# Mutating a minibinder against a DUF7298 domain-containing protein

A phenylalanine on a β-strand marked this site on the target, a DUF7298 domain-containing protein. A helical minibinder of 70 residues lay across it and reached a methionine on another strand. All structures and outcomes described here were computed, and none has been checked by experiment.

Target sequence: MGAGLYPPPTNANLPRGTRYYSALGATAYVGDTETRAYLATFDAEPTRLYRITLNLAVVDSDSDNTTYRGAMQSATVRARWALGTDATVSSSDLGAFFASTFTDDSTSGSGQNHDWFLGGVTAGPVAVAITLKATRSPATGTGGLGQVRILTQGGNTTSLHIEDIGAWPPP

Starting binder: DDDAEIDDDDSDEDKLIVRNMRAYLKEMVKELKAGSVSASNNQQLIRIYVRKFGKKFEKRMWRIYRKLAQ

The two are predicted to dock like this:
Amino acid sequence: MGAGLYPPPTNANLPRGTRYYSALGATAYVGDTETRAYLATFDAEPTRLYRITLNLAVVDSDSDNTTYRGAMQSATVRARWALGTDATVSSSDLGAFFASTFTDDSTSGSGQNHDWFLGGVTAGPVAVAITLKATRSPATGTGGLGQVRILTQGGNTTSLHIEDIGAWPPP
Amino acid sequence: DDDAEIDDDDSDEDKLIVRNMRAYLKEMVKELKAGSVSASNNQQLIRIYVRKFGKKFEKRMWRIYRKLAQ
């Protein structure tokens, strides 16, 4: 009684799924100089649109409110990309978001997700870097004070996922 | 410039908070003007900081932000 199944027609608008996934470890503390935290590589095609998703488990701050009362701080989390297998803090910018550090309770597993999109790139390997820096006033990014890091805590795992979500350009 | 939203009657602590607020918002607005972050992300962070430091800073923080974002 089952209908005769045949391969479905190829439809460029259909997603083709995961091209990269990794659970990610904690970073070192980073001050006010943009620093690469993570690097991913995947094989791209120029007719595809890719979604790059960071699931960010916890942003931790080495902040001492008794020393820096009235400080304002966030982590700037940025994606950059390059053709090939390496992307650096000098590579093409995909944009950033600010993650709050006001909940500096390392046992608090607040998740935060952000998406970037990349399409129309040359066929072959593409690298994506996730970078981190503190955005803070006053700026004190040396000696550990006022620095930020990404943690993975308990059941909250930081991860990076790159998906082929359909055709480039989109319909 | 630095002192635009600092009142002579503010306590020393409140003057420090406003000075830090202005310096921090300068950095946030740089990314907005570059097109690297969204205005809604910046506005969400402003609301978080108003909660942290108290509602008495709310109008000043928004005035600083709007002037910088021009």
């Amino acid at each position: 009684m089952g209908a005769g199944l045949y391969p479905p027609p190829t439809n460029a608008n259909l997603p083709r799924g995961t091209r990269y996934y990794s659970a990610l470890g904690a970073t070192a503390y980073v001050g006010d100089t943009e620093t690469r935290a993570y690097l991913a590589t995947f094989d791209a095609e120029p007719t595809r649109l890719y979604r790059i998703t960071l699931n960010l488990a916890v942003v931790d701050s080495d902040s001492d409110n008794t020393t820096y009362r009235g400080a304002m701080q966030s982590a700037t989390v940025r994606a950059r990309w390059a053709l090939g297998t390496d992307a650096t803090v000098s590579s093409s910018d995909l944009g950033a978001f600010f993650a709050s550090t006001f909940t500096d309770d390392s046992t608090s597993g607040s998740g935060q997700n952000h998406d970037w999109f990349l399409g129309g790139v040359t066929a072959g390997p593409v690298a994506v870097a996730i970078t981190l820096k503190a955005t803070r006033s006053p700026a004190t990014g040396t000696g550990g004070l006022g620095q930020v890091r990404i943690l993975t805590q308990g059941g909250n795992t930081t991860s990076l996922h790159i998906e082929d979500i359909g055709a480039w350009p989109p319909p | 410039d630095d002192d635009a939203e600092i009142d002579d009657d503010d306590s020393d602590e409140d003057k420090l908070i406003v000075r830090n607020m202005r310096a921090y918002l300068k950095e946030m607005v740089k990314e907005l003007k570059a097109g690297s972050v969204s205005a809604s992300n910046n506005q969400q962070l402003i609301r978080i900081y108003v909660r942290k430091f108290g509602k008495k800073f709310e109008k000043r923080m928004w005035r600083i932000y709007r002037k910088l974002a021009q």

At the start, binder residues M28, E31, V37, N41 and L45 surrounded the target's F98, while binder residues M21, Y24, Y49, F53 and M61 gathered around its M72. Each step mutated the baseline, meaning the best design up to that point, and was judged against it.

## Step 1: Y24F and L45M

Our calculations indicated that Y24F with L45M favored complex formation. In helix 1, the new phenylalanine stayed against target M72, Q73 and T135, and touched S74 where tyrosine had hydrogen-bonded to it. In helix 2, methionine kept leucine's contacts with target F98 and S100 and added A99. Neither mutation could be credited alone, and both were carried forward.

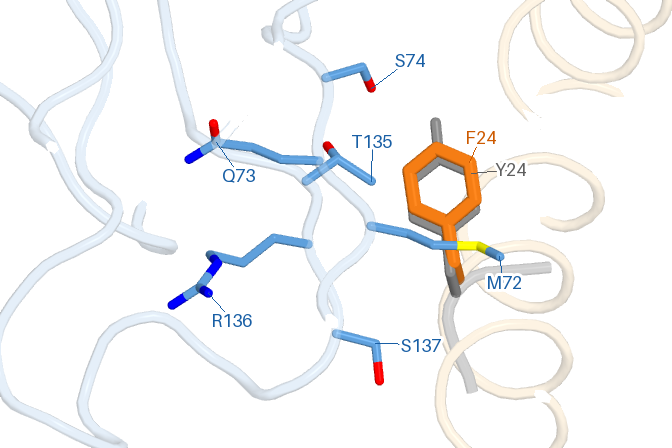
Y24F beside target M72, Q73, S74 and T135, with the old side chain gray, the new one orange and target residues blue. Dashes in these pictures mark polar contacts in a single prediction; only those that persist from model to model count as bonds in the text.

## Step 2: Y49Q

Compared with the baseline, the binder carrying Y49Q showed a predicted gain in affinity. Glutamine in helix 2 preserved both the contact with target M72 and the hydrogen bond to the Q73 backbone, suggesting that the ring was dispensable. Elsewhere, binder L16 and N20 engaged target Y68, and binder M45 reached target S74. The binder's E13 lost its salt bridge to target R69, and its K52 lost a hydrogen bond to target T103. Y49Q joined the baseline.

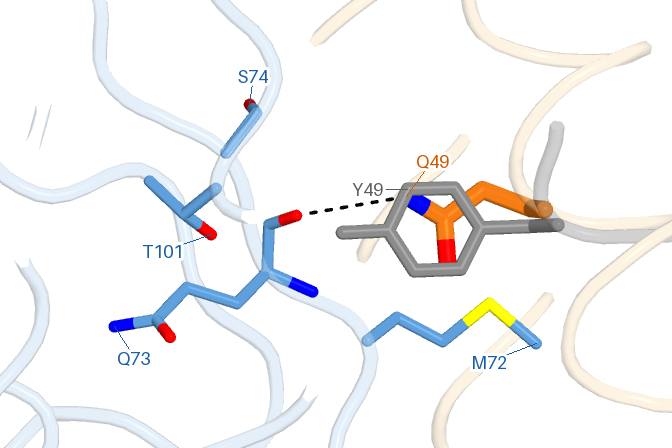
Y49Q with target M72, Q73, S74 and T101.

## Step 3: V37Y and I48L

Once V37Y and I48L were introduced, the design became a far weaker binder by prediction. V37, in the loop between the first two helices, had rested on target A96 and F98, whereas I48 in helix 2 had only grazed target S100. The variant could not be placed reliably. Tyrosine may have been too bulky for valine's niche, but I48L could also have contributed. Both were dropped.

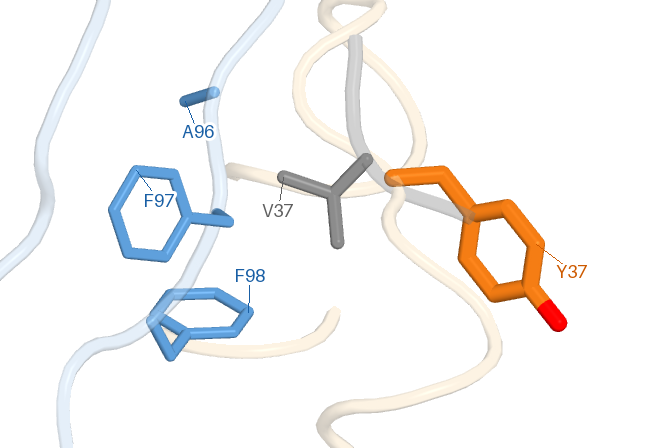
V37Y near target A96, F97 and F98.

## Step 4: Q49M

Q49M weakened modelled binding and was set aside. Methionine lost the hydrogen bond to the target's Q73 backbone and scarcely reached M72, while several contacts shifted elsewhere. Tyrosine and glutamine can both donate a side-chain hydrogen bond and methionine cannot, so this position probably benefited from a donor.

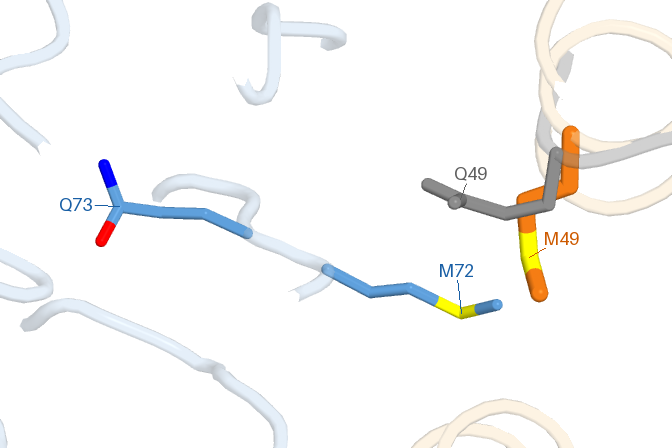
Q49M beside target M72 and Q73.

## Step 5: I17Q and F24L

With I17Q and F24L, predicted affinity was greatly diminished against the baseline. In helix 1, I17 had brushed target G70 and M72, while F24 had covered target M72, Q73, S74 and T135. No dependable arrangement of the complex emerged. Losing the broad, flat ring was a plausible cause, though its effect could not be separated from that of the polar glutamine. Neither was kept.

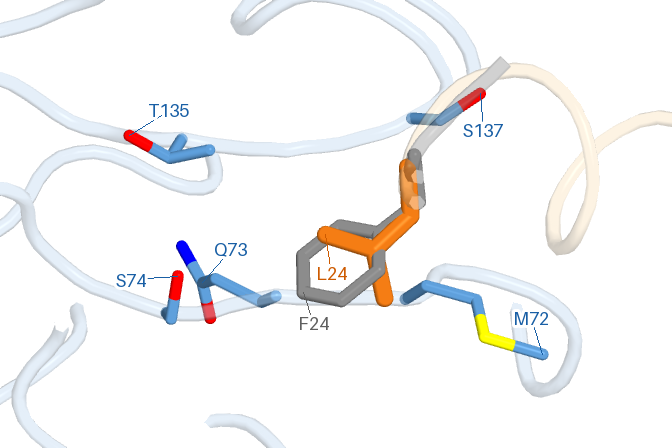
F24L laid onto the earlier design's pose, near target M72, Q73, S74 and T135.

## Step 6: M21F and F24Y

Where M21F and F24Y were made, computed affinity slipped. Phenylalanine at position 21 in helix 1 still touched target M72, and tyrosine at 24 restored the hydrogen bond to target S74 and reached R136. Binder L16 and N20 let go of target Y68, and binder M45 left target S74. This pair alone could not show which mutation was responsible, and the baseline stood.

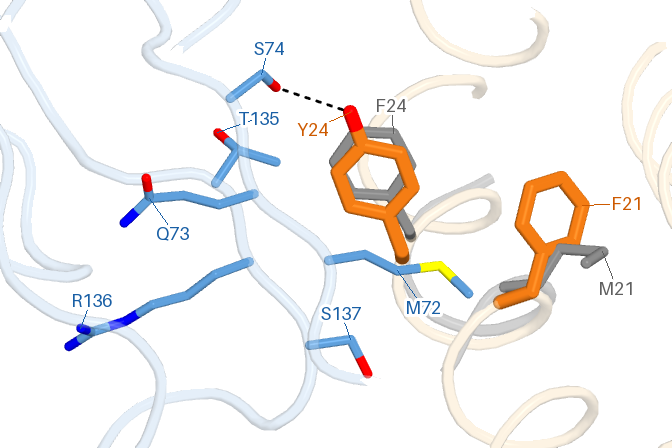
F24Y and M21F with target M72, Q73, S74, T135 and R136.

## Step 7: K59R

The calculations indicated that K59R was roughly neutral toward complex formation. Neither side chain made a lasting contact with the target from this helix 3 position, and the positive charge was conserved. The salt bridge from binder E13 to target R69 reappeared without evident benefit. Lysine stayed.

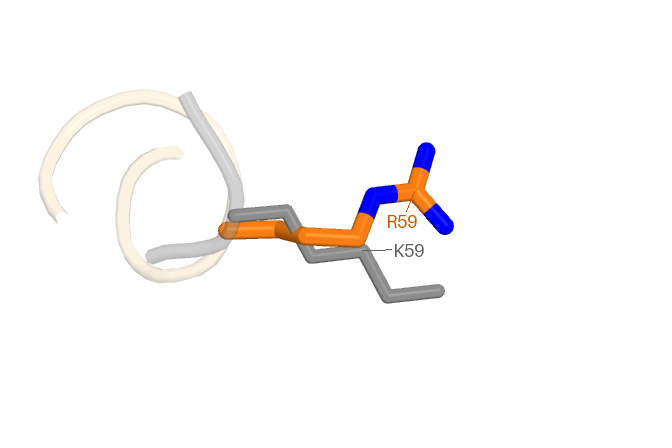
K59R, with no target residue near enough to draw.

## Step 8: M61F

Relative to the baseline, the M61F binder showed a large loss of predicted affinity, and the mutation was discarded. Both side chains met target M72 from helix 3. Binder F24 gained target R136 and binder M45 lost target S74, but such modest shifts did not explain the result. A rigid ring may have fitted poorly where a flexible chain had sat.

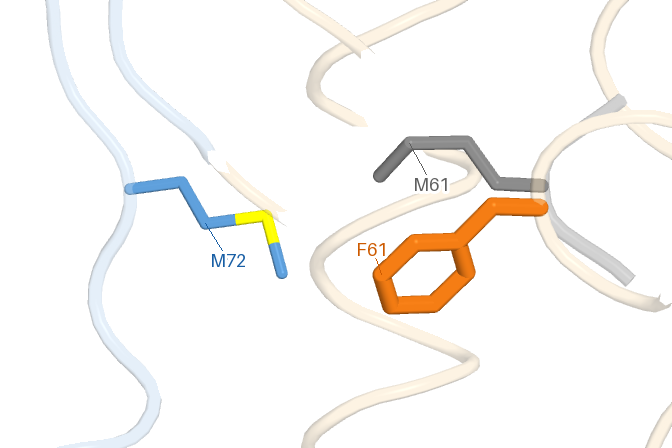
M61F next to target M72.

## Step 9: M45K

With M45K in place, the design was predicted to be a much weaker binder. Methionine had lain across target S74, F98, A99 and S100, and the lysine variant found no well-defined position on the target. Lysine is similarly long and flexible, so the likely penalty was burying its charge beside the target's F98 ring. Methionine was retained.

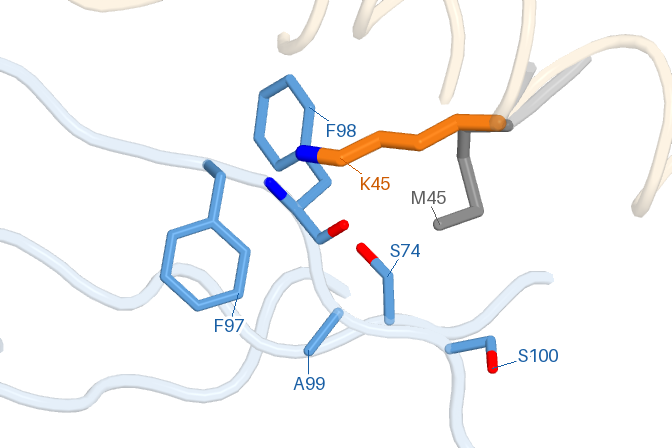
M45K superimposed on the earlier design's pose, with target S74, F98, A99 and S100.

## Step 10: I17V and F24P

I17V with F24P severely weakened predicted binding, leaving the geometry of the complex uncertain. Valine only trimmed a side chain that had lightly touched target G70 and M72. Proline removed the ring covering target M72, Q73, S74 and T135, and it lacks the backbone NH that a helix uses for hydrogen bonding. It was the likelier culprit, though untested alone, and both were rejected.

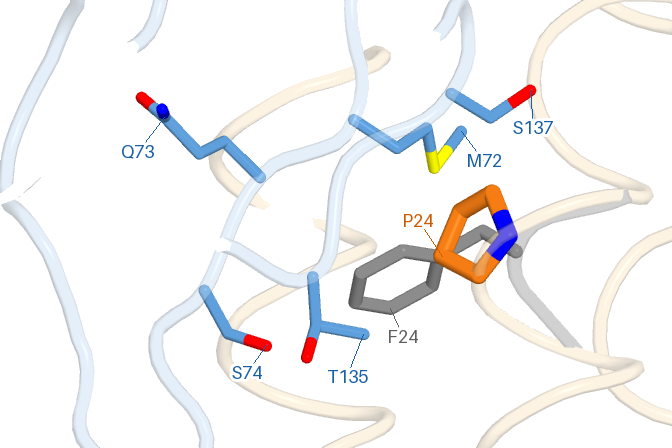
F24P laid onto the earlier design's pose, beside target M72, Q73, S74 and T135.

## Step 11: N41S

For N41S, modelled affinity fell below the baseline. From helix 2, asparagine had leaned on target F97 and F98 and hydrogen-bonded to the F98 backbone. Serine hardly reached either residue and lost the bond, probably because it was too short. Binder N20 also lost its bond to target Y68, and binder Q49 its contact with target M72. Asparagine stayed.

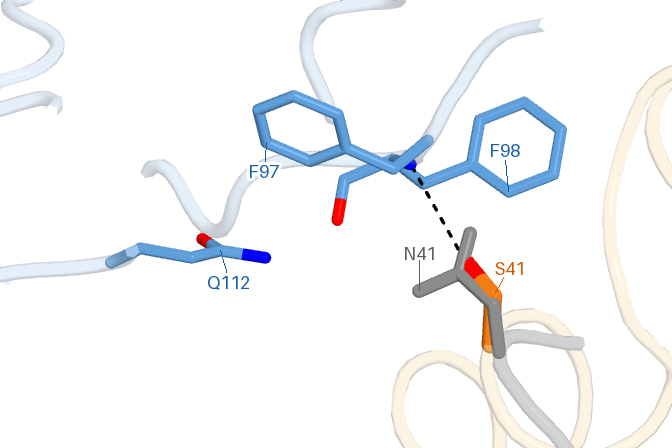
N41S with target F97, F98 and Q112.

## Step 12: E31L and S36Q

When E31L and S36Q were made, expected affinity dropped steeply. E31 in helix 1 had formed a salt bridge with target R78 and touched F98. S36 in the loop had hydrogen-bonded to target D93 and paired backbone to backbone with A96. The variant gave no trustworthy complex. Leucine cannot balance arginine's charge, and glutamine might have crowded the loop, so either could have mattered. Neither went forward.

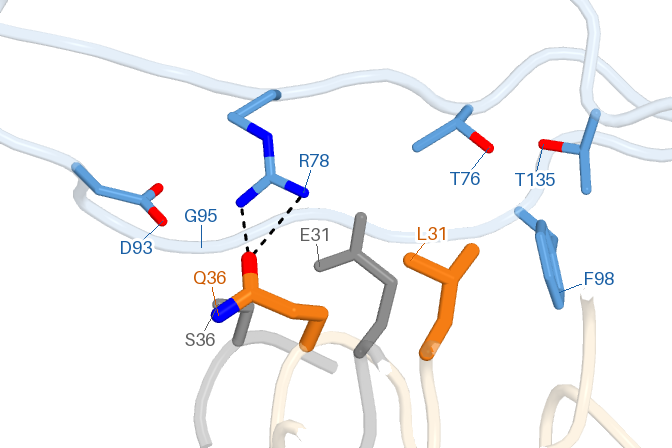
S36Q and E31L near target R78, D93 and F98.

## Step 13: F24Y

Our calculations indicated that F24Y on its own favored complex formation, and it entered the baseline. Tyrosine kept the ring's contacts and added a hydrogen bond to target S74. Binder N20 changed how it bonded to target S137, while binder L16 and M45 lost target Y68 and S74, respectively.

The hydroxyl therefore appeared useful. This pointed to M21F as the liability in step 6 and suggested that L45M had driven step 1, although position 49 had changed since then.

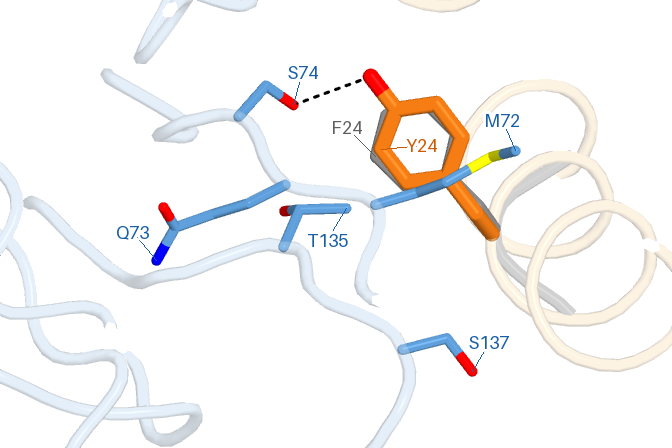
F24Y beside target M72, Q73, S74 and T135.

## Step 14: M45Q

Against the new baseline, the binder carrying M45Q showed a predicted loss of affinity. Glutamine still touched target F98 and made hydrogen bonds to S74 and the F98 backbone, but gave up A99 and S100. The bonds apparently did not repay the lost packing and the cost of stripping water from an amide. As with lysine, the result argued for a nonpolar side chain, and methionine remained.

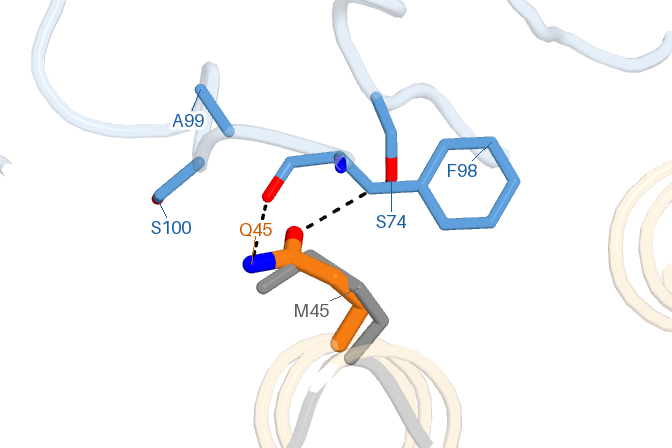
M45Q with target S74, F98, A99 and S100.

## Step 15: M28L and I48V

Once M28L and I48V were introduced, the design became a tighter binder in the model. Leucine in helix 1 took over methionine's contact with target F98. Valine kept isoleucine's contact with target F102 and added S100, while binder F53 gained target A71. The more compact side chains may have let the helices settle closer, but their contributions were not separated. Both were kept.

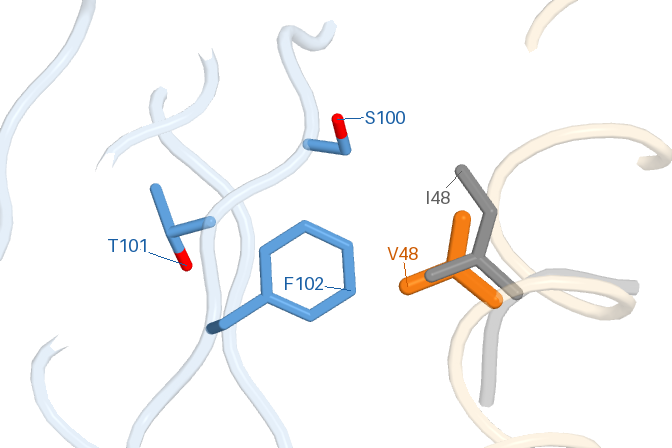
I48V near target S100, T101 and F102.

## Step 16: E31N

E31N greatly weakened computed binding and was not adopted. Asparagine still touched target F98, but offered R78 only a hydrogen bond in place of the salt bridge. A new bond from binder S36 to the same arginine did not compensate. Glutamate's charge, perhaps together with its reach, seemed important, which also fitted step 12.

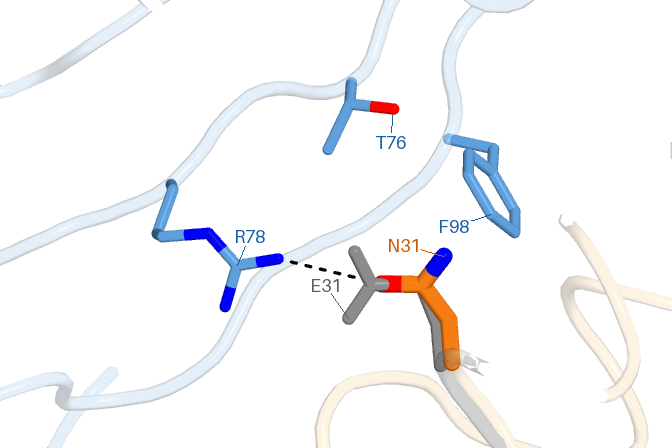
E31N beside target T76, R78 and F98.

## Step 17: N42V

With N42V, predicted affinity improved over the baseline. Asparagine in helix 2 had only skimmed target F98, whereas valine sat against it. A small hydrophobic side chain plausibly extended the nonpolar rim around the ring, and the mutation was kept.

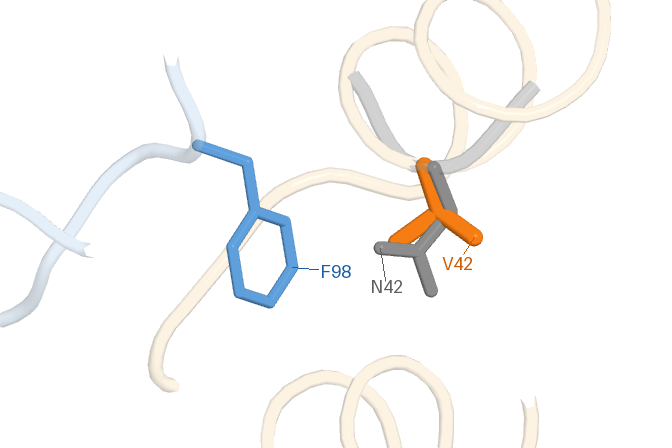
N42V next to target F98.

## The design with M28L, N42V, L45M, I48V and Y49Q

The design from step 17 was the best overall. It was predicted to bind far better than the start, with a confidently modelled interface, and position 24 had returned to its original tyrosine.

Final binder: DDDAEIDDDDSDEDKLIVRNMRAYLKELVKELKAGSVSASNVQQMIRVQVRKFGKKFEKRMWRIYRKLAQ

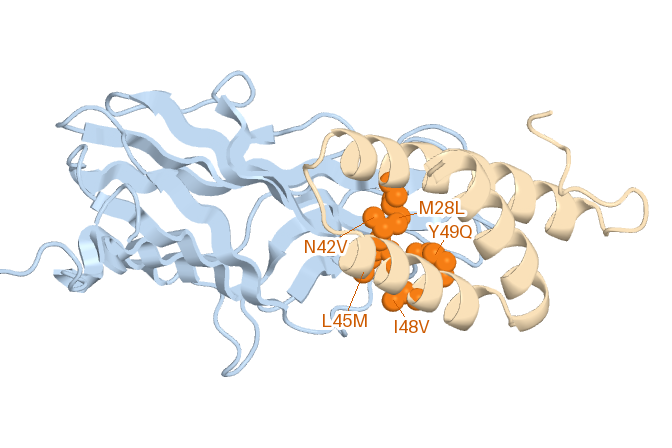
The whole final complex, with the target pale blue, the binder pale orange and side chains that differ from the start as orange spheres.

## What this target wants from a binder

The predictions favored nonpolar packing around target F98, supplied by binder L28, V37, V42 and M45, with V48 nearby on target S100. Around target M72, they favored an aromatic ring at binder position 24, preferably tyrosine bonded to target S74, and methionine over phenylalanine at binder positions 21 and 61. Binder F53 also covered this patch but was never varied.

The favored polar residues had specific partners: glutamate at binder position 31 for target R78, asparagine at 41 for the target's F98 backbone, and glutamine at 49 for its Q73 backbone. Binder N20 and S36 also bonded to the target's backbone, at G70 and A96 respectively.

The predictions argued against a charged or polar residue at binder position 45, a neutral one at 31, a shorter one at 41 and loss of the donor at 49. Leucine or proline at 24 and tyrosine at 37 also looked unfavorable, though each was seen only alongside another mutation.